# Substitutions in an antibody Fv directed at a Bacillus cupin

The target is a cupin type-2 domain-containing protein from Bacillus.

Target sequence: MELMIANIPGNGGEMLFHKHRNEQIGICISGGYDMTIEGFTEKMEFGTTYFCDPKEDHGAINPKPEASKSINLFFPPRYNRLKPKAPKVKK

Starting Fv, numbered sequentially along each chain: VH: EVQLVESGGGLVQPGGSLRLSCVASGFTLSKYIMNWVRQAPGKGLEWLSYISYYGDYIYYADSVKGRFTISRDNAKNSMYLQMNSLRAEDTAVYYCVRGAMYINLKISDEDATSWGQGTLVTVSS VL: DIVMTQSPLSLPVTPGEPASISCRSSQSLVINGNNFLDWYLQKPGQSPQLLIYLASNRKSGVPDRFSGSGSGTDFTLKISRVEAEDVGVYYCMQDNNLLTFGQGTRLEIK

Computed backbone of the complex, before any changes:
Amino acid sequence: MELMIANIPGNGGEMLFHKHRNEQIGICISGGYDMTIEGFTEKMEFGTTYFCDPKEDHGAINPKPEASKSINLFFPPRYNRLKPKAPKVKK
Amino acid sequence: EVQLVESGGGLVQPGGSLRLSCVASGFTLSKYIMNWVRQAPGKGLEWLSYISYYGDYIYYADSVKGRFTISRDNAKNSMYLQMNSLRAEDTAVYYCVRGAMYINLKISDEDATSWGQGTLVTVSS
Amino acid sequence: DIVMTQSPLSLPVTPGEPASISCRSSQSLVINGNNFLDWYLQKPGQSPQLLIYLASNRKSGVPDRFSGSGSGTDFTLKISRVEAEDVGVYYCMQDNNLLTFGQGTRLEIK
């Protein structure tokens, strides 16, 4: 499991995150930004959480003048299972 | 090739109104945050207002809040400043300013901050 | 608001001599190792023109006698050999938040 703090500059800052093999959970902890995942864009404000499946394209654009920060968790280097399908987390 | 052209300045009496326009060419306005900045004669630069890509975040300097309204029309590649209740101290050259574009903390020379030539507003009896 | 303070405010210079202008911010301008500080020159009768972005990157077309340095809260613009065309007012600007500007440094040939 990997933890990363992303700091997205204000005044038109953009960050492109290309994670091909890891699941990712991001949590906005300050400021705010527009997160686009596979062509869908949502506003991230304090406490907003997003989830990226492996191989999903994603990026963030900060429309605010101040920098925005998120905590990002990358799930393990190995995928979890090959056989059973458990109920998924909903949100 | 990147150009920002302000217009709509002129002479106006105190208490009057003006609408400034900024027309962009050589780039797509909707990809950039935009600002208005002014400079009174013989004085320094003063930031006035900020507008995000689609106008969902707007900020004003205290000196103009409640009197000025920033807007943009991305279909026309244009930005505006509606100025109401004008005062003598609003006499200045008004600049539209395109914000820099940073991608992964990198910026090309062409995406650095860009300024128009300015339009003069004179508020006088 | 991030307050930007320039010194000196007036800078008379003999042609061919170096010049140095200081800019200090009330807060660090660093995001991910980059300093969000620009330098502008406003020549008489013109709009401000960008000289240096991200504290040290010279905009294309700007002579190499201009250089920017500094980090965090303290920044410097240097002109190695001042020429007559360098006359004008120099501003530092931060874009780490809503734009704010230094007071300006008027450079004049004496």

All structures and binding effects here are computed rather than measured, and may be mistaken.

## 1. Heavy Ser52 to Asn

Relative to the starting design, which is the first template, heavy Ser52 to Asn weakens the predicted association with the target. The serine, in CDR-H2, rests against target Pro63. The variant cannot be placed reliably, so its contacts are unknown, but a larger side chain may fit poorly here. Serine stays.

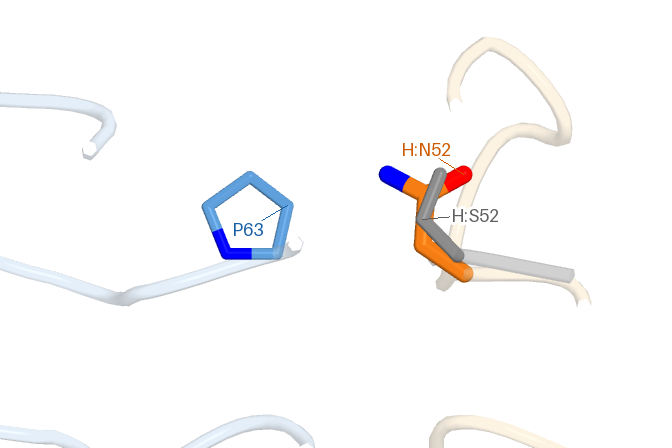
Heavy Ser52 to Asn beside target Pro63, with the old side chain in gray, the new one in orange and the target in blue. Each close-up shows one of several predicted models, with close polar atoms joined by dashes; some don't hold up in repeat predictions, and the text doesn't count them.

## 2. Heavy Tyr57 to Arg

For the heavy Tyr57 to Arg variant, predicted affinity falls sharply relative to the template. This CDR-H2 tyrosine lies against target Pro63 and Lys64. No dependable binding geometry emerges with arginine, which plausibly gives up a flat packing surface while bringing positive charge near a target lysine. The template is unchanged.

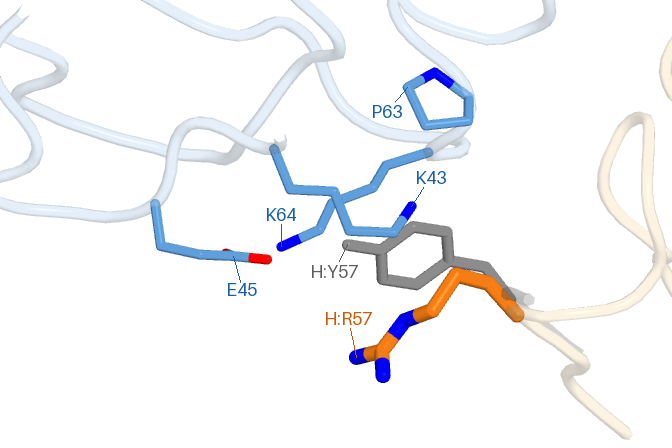
Heavy Tyr57 to Arg, laid onto the template's pose, with target Lys43, Glu45, Pro63 and Lys64.

## 3. Heavy Tyr102 to Glu

Heavy Tyr102 to Glu is worth a look because it hardly moves predicted binding. Both residues hydrogen-bond from the CDR-H3 backbone to that of target Glu14, a link that needs no particular side chain and may explain the tolerance. The glutamate gains contact with target Pro9 while heavy Leu105 loses it, among other shifts. The substitution is not kept.

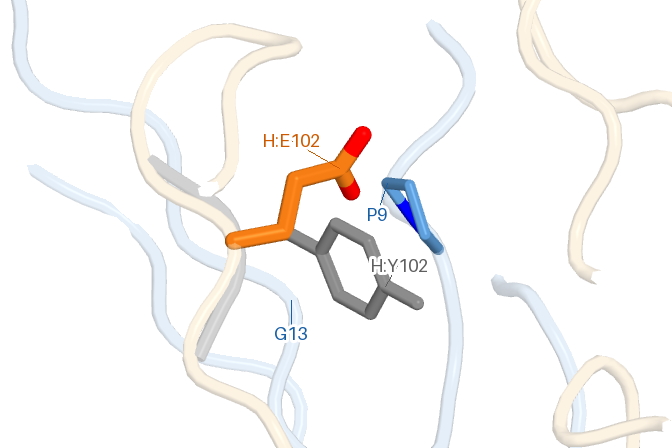
Heavy Tyr102 to Glu with target Pro9 and Gly13.

## 4. Heavy Tyr50 to Trp and Leu105 to Ile

What heavy Tyr50 to Trp and Leu105 to Ile together produce is weaker predicted binding. In the template, Tyr50 of CDR-H2 touches target Asn11 and Pro65 and hydrogen-bonds to the backbone of target Pro63 and Lys64, while Leu105 of CDR-H3 meets target Pro9. Tryptophan is bulkier and lacks the hydroxyl, but the variant's placement is uncertain and neither substitution is isolated. Both are dropped.

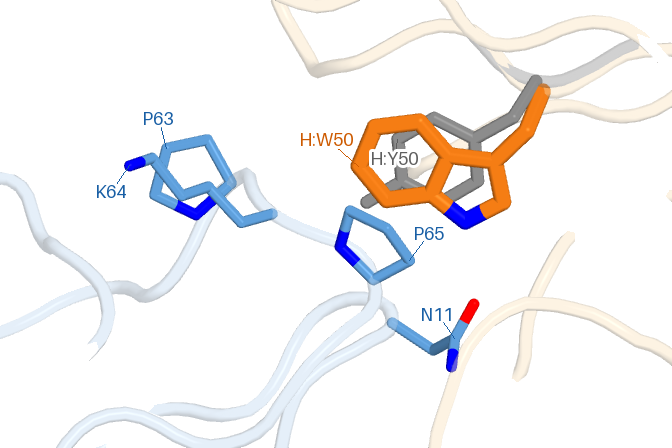
Heavy Tyr50 to Trp, laid onto the template's pose, with target Asn11, Pro63, Lys64 and Pro65.

## 5. Heavy Ile33 to Leu and Tyr50 to Asn

The effect of heavy Ile33 to Leu with Tyr50 to Asn is to reduce computed binding greatly. Ile33, in CDR-H1, shares contact with target Asn11 with Tyr50. Leucine branches differently, and asparagine is probably too short to reach the target backbone as tyrosine does. The loss cannot be divided between them, no reliable complex is obtained, and the template stands.

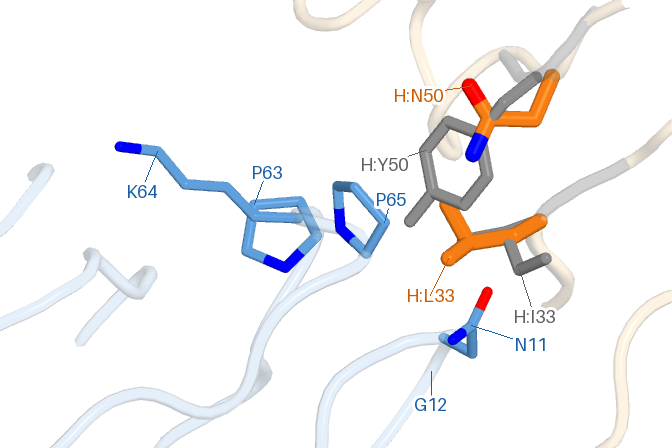
Heavy Ile33 to Leu and Tyr50 to Asn, laid onto the template's pose, with target Asn11, Gly12 and Pro63 through Pro65.

## 6. Light Asn97 to Asp

Relative to the template, light Asn97 to Asp weakens the modelled association. This CDR-L3 asparagine sits against target Glu66, and its backbone hydrogen-bonds to target Asn11. Aspartate has nearly the same shape but is negative, so repulsion from Glu66 is a reasonable inference, although the new contacts are unresolved. Asparagine is retained.

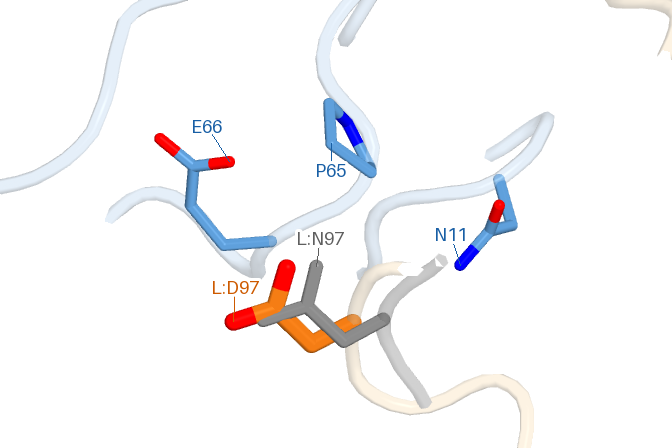
Light Asn97 to Asp with target Asn11, Pro65 and Glu66.

## 7. Heavy Tyr59 to Pro

For the heavy Tyr59 to Pro variant, expected affinity drops far below the template's. The CDR-H2 tyrosine leans on target Pro65, a common pairing of aromatic and proline rings. The variant has no trustworthy bound arrangement, and either the missing aromatic surface or a distorted backbone could be responsible. It is set aside.

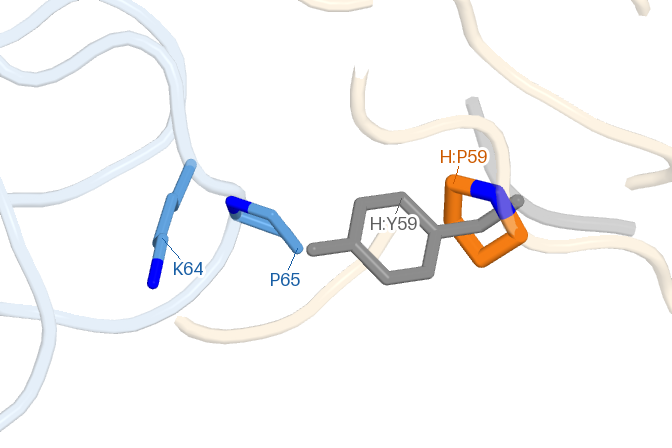
Heavy Tyr59 to Pro, laid onto the template's pose, with target Lys64 and Pro65.

## 8. Heavy Tyr50 to Gln and Tyr57 to Lys

Heavy Tyr50 to Gln with Tyr57 to Lys merits attention because it severely impairs predicted binding. Both tyrosines hold the target loop from Pro63 to Pro65. Their flexible replacements cannot be positioned with confidence and probably cover that loop less well, though their separate effects are unknown. Neither is carried forward.

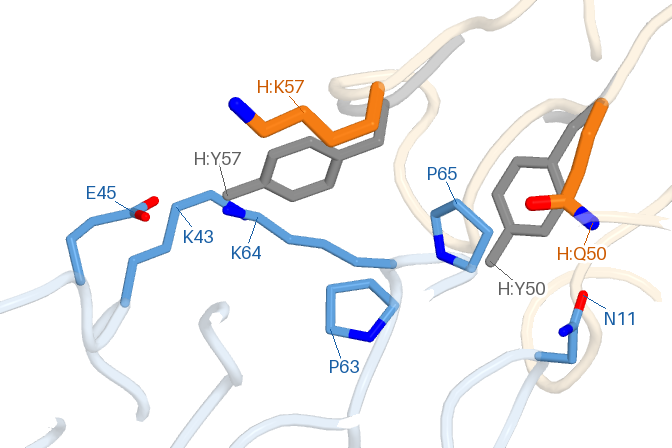
Heavy Tyr50 to Gln and Tyr57 to Lys, laid onto the template's pose, with target Asn11, Lys43, Glu45 and Pro63 through Pro65.

## 9. Heavy Tyr50 to Leu and Asp56 to Tyr

Heavy Tyr50 to Leu and Asp56 to Tyr produce much weaker modelled binding. Asp56, in CDR-H2, forms a salt bridge with target Lys43 but also lies near the like charge of target Asp34. A neutral tyrosine would remove both attraction and repulsion, while leucine cannot supply the side-chain hydrogen bonds of Tyr50. The variant's geometry is uncertain, either change could be costly, and both are discarded.

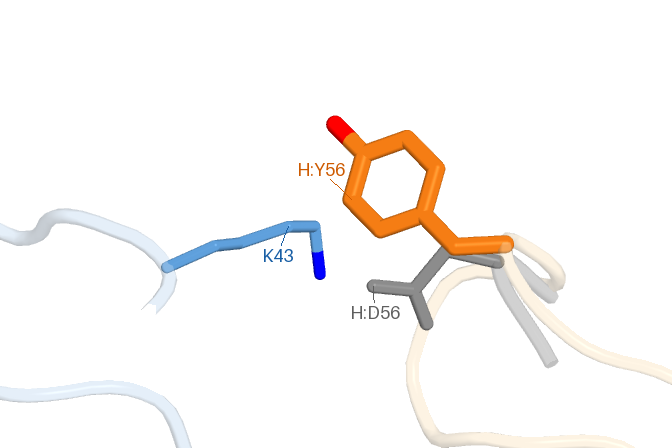
Heavy Asp56 to Tyr, laid onto the template's pose, with target Lys43.

## 10. Light Asn32 to Phe

What light Asn32 to Phe does to predicted binding is reduce it steeply. The CDR-L1 asparagine hydrogen-bonds to the backbone of target Asn7, in a strand. A phenyl ring cannot make that bond and may crowd the strand, although there is no reliable model to show this. The template keeps asparagine.

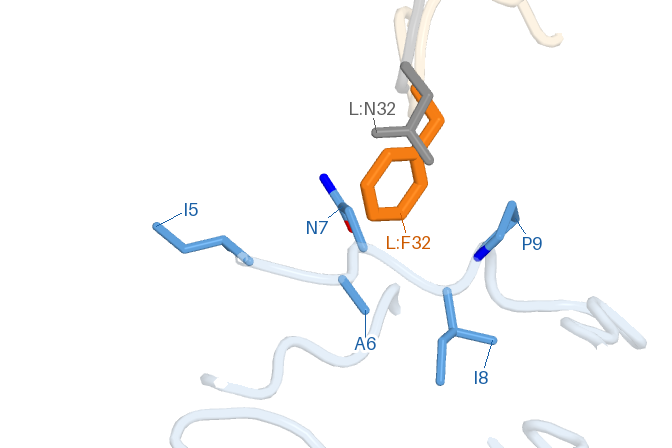
Light Asn32 to Phe, laid onto the template's pose, with target Ile5 through Pro9.

## 11. Heavy Tyr50 to Glu

Relative to the template, heavy Tyr50 to Glu greatly weakens the computed association. Here position 50 changes alone, so the loss belongs to it. The new contacts are undetermined, but glutamate, like the earlier replacements, lacks a ring tipped with a hydroxyl. That combination probably lets tyrosine touch target Asn11 and Pro65 while bonding to the loop's backbone. Tyrosine remains.

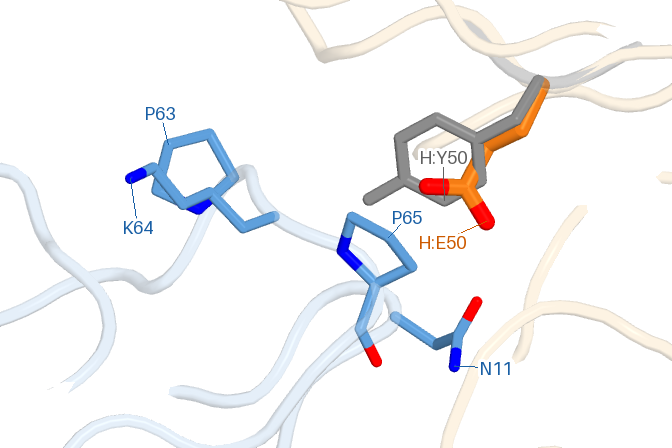
Heavy Tyr50 to Glu, laid onto the template's pose, with target Asn11, Pro63, Lys64 and Pro65.

## 12. Heavy Met101 to Arg

For the heavy Met101 to Arg variant, predicted affinity rises. The CDR-H3 methionine only grazes target Gly12, whereas arginine forms a salt bridge with target Glu14. Heavy Tyr102 also gains a backbone hydrogen bond with target Gly12, and a backbone bond to target Asn11 passes from light Asn97 to Leu98. The charge pairing is the likeliest source of the gain, and this variant becomes the template.

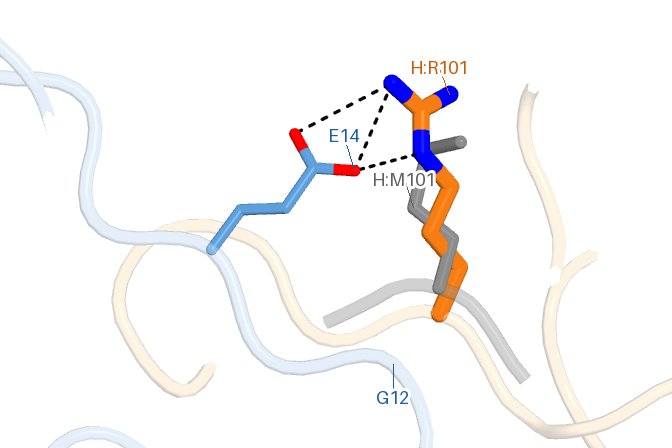
Heavy Met101 to Arg with target Gly12 and Glu14.

## 13. Heavy Ile103 to Val

Heavy Ile103 to Val is of interest because it leaves modelled binding about level. Both branched side chains rest against target Leu16, suggesting that isoleucine's extra carbon adds little at this CDR-H3 position. The template keeps isoleucine.

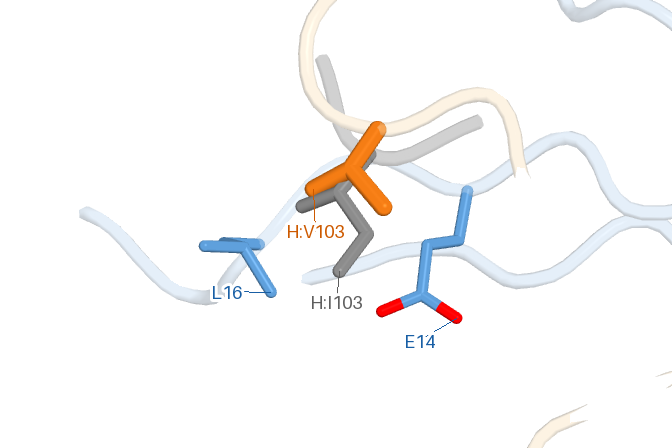
Heavy Ile103 to Val with target Glu14 and Leu16.

## 14. Heavy Tyr102 to Ile

What heavy Tyr102 to Ile produces is tighter predicted binding. Isoleucine preserves the backbone hydrogen bonds with target Gly12 and Glu14 and the contact with Gly12, so its own contacts do not explain the gain. Its beta-branched side chain, unlike tyrosine or glutamate, may better favor the extended backbone this pairing needs. Among other shifts, heavy Arg101 settles against target Glu14, heavy Tyr57 hydrogen-bonds to target Glu45, and heavy Tyr50 loses contact with target Asn11. Ile102 joins Arg101 in the template.

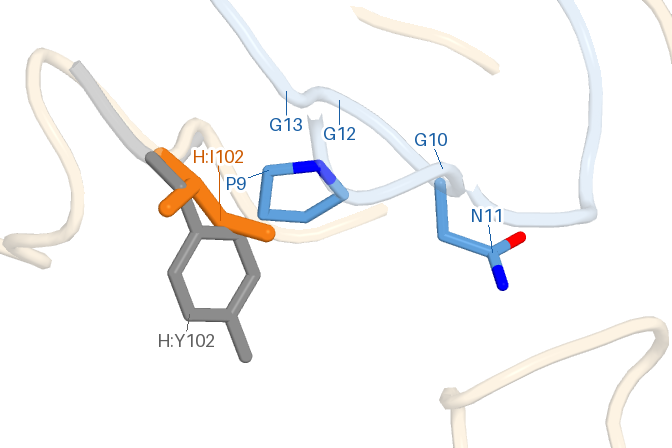
Heavy Tyr102 to Ile with target Pro9 through Gly13.

## 15. Heavy Arg101 to Leu and Ile102 to Tyr

The effect of heavy Arg101 to Leu with Ile102 to Tyr is to reduce expected binding. Leucine loses the salt bridge and merely brushes target Gly12 and Glu14, while tyrosine keeps its backbone bond with Glu14 but not with Gly12. Restoring tyrosine already undoes the previous gain, so the cost of losing arginine cannot be separated. The template retains Arg101 and Ile102.

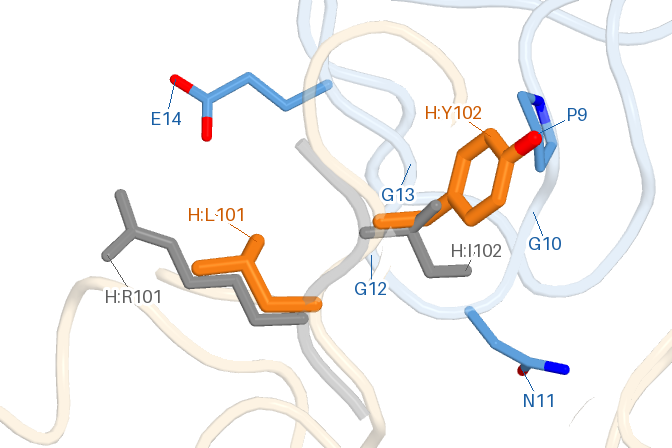
Heavy Arg101 to Leu and Ile102 to Tyr with target Pro9 through Glu14.

## 16. Heavy Ser52 to Pro

Relative to the template, heavy Ser52 to Pro weakens the predicted association. Proline still touches target Pro63, but heavy Ile102 loses its hold on target Gly12 and heavy Arg101 lies less snugly against target Glu14, although heavy Tyr50 regains target Asn11. Taken with the asparagine result, this suggests that a small residue here helps the Fv seat itself. Serine stays.

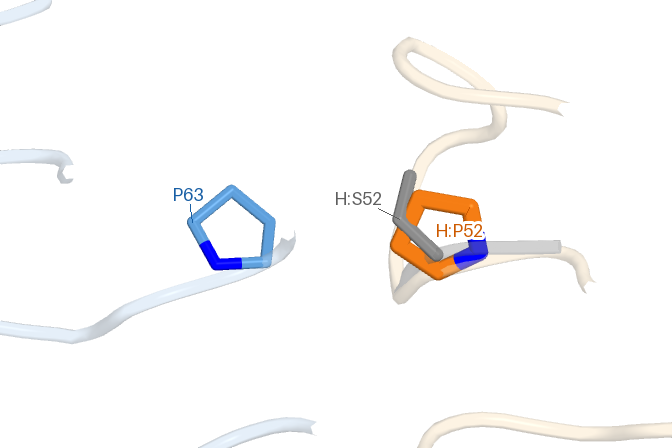
Heavy Ser52 to Pro with target Pro63.

## 17. Heavy Leu105 to Asn and Lys106 to Tyr

For the variant with heavy Leu105 to Asn and Lys106 to Tyr, computed affinity rises. Leucine contacts target Pro9 and Met15, whereas asparagine only skims these and target Asn7. Neither residue at position 106 engages the target steadily, and heavy Arg101 loses its packing against target Glu14 while keeping the salt bridge. The contacts do not explain the improvement, and neither CDR-H3 substitution can be credited alone. Both are kept.

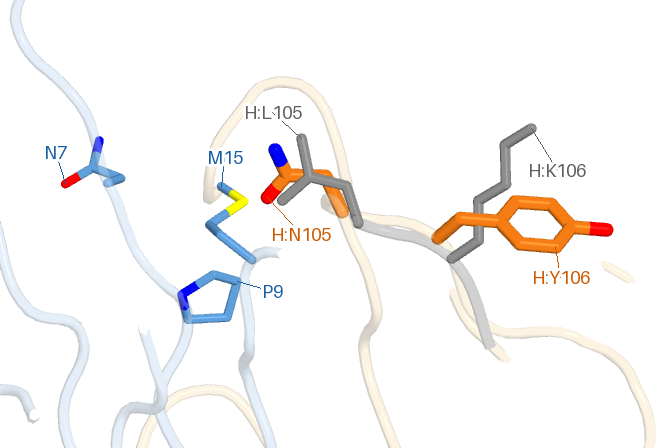
Heavy Leu105 to Asn and Lys106 to Tyr with target Asn7, Pro9 and Met15.

## The best design and what the predictions favor

The best design carries heavy Met101 to Arg, Tyr102 to Ile, Leu105 to Asn and Lys106 to Tyr. Its predicted binding is far better than the starting design's, and its interface is modelled with moderate confidence.

Final Fv: VH: EVQLVESGGGLVQPGGSLRLSCVASGFTLSKYIMNWVRQAPGKGLEWLSYISYYGDYIYYADSVKGRFTISRDNAKNSMYLQMNSLRAEDTAVYYCVRGARIINNYISDEDATSWGQGTLVTVSS VL: DIVMTQSPLSLPVTPGEPASISCRSSQSLVINGNNFLDWYLQKPGQSPQLLIYLASNRKSGVPDRFSGSGSGTDFTLKISRVEAEDVGVYYCMQDNNLLTFGQGTRLEIK

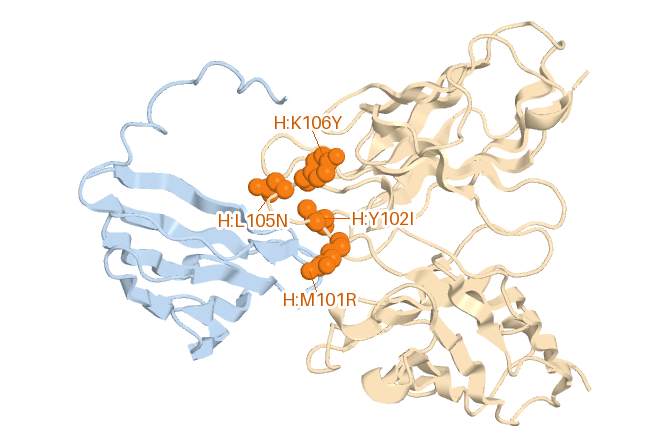
The final complex, with the target in pale blue, the Fv in pale orange and side chains that differ from the start as orange spheres.

The predictions favor a binder that holds two stretches of the target. Along target Gly12 to Leu16, heavy CDR-H3 pairs backbone to backbone through positions 102 and 104. It does best with a long positive side chain at 101 facing target Glu14, isoleucine at 102 and a branched hydrophobic residue at 103 against target Leu16. Heavy Asn105 and Tyr106 are favored as a pair, for reasons that remain unclear.

Around target Pro63 to Pro65, the predictions favor tyrosines at heavy positions 50, 57 and 59, with a small serine at 52. Heavy Ile33 beside target Asn11 and heavy Asp56 opposite target Lys43 also take part, though neither is tested alone. On the light chain, neutral amides are preferred at 32, for the backbone of target Asn7, and at 97, beside target Glu66. The changes to avoid are replacing those three heavy tyrosines, enlarging heavy Ser52, putting a bulky nonpolar ring at light 32 and adding negative charge at light 97.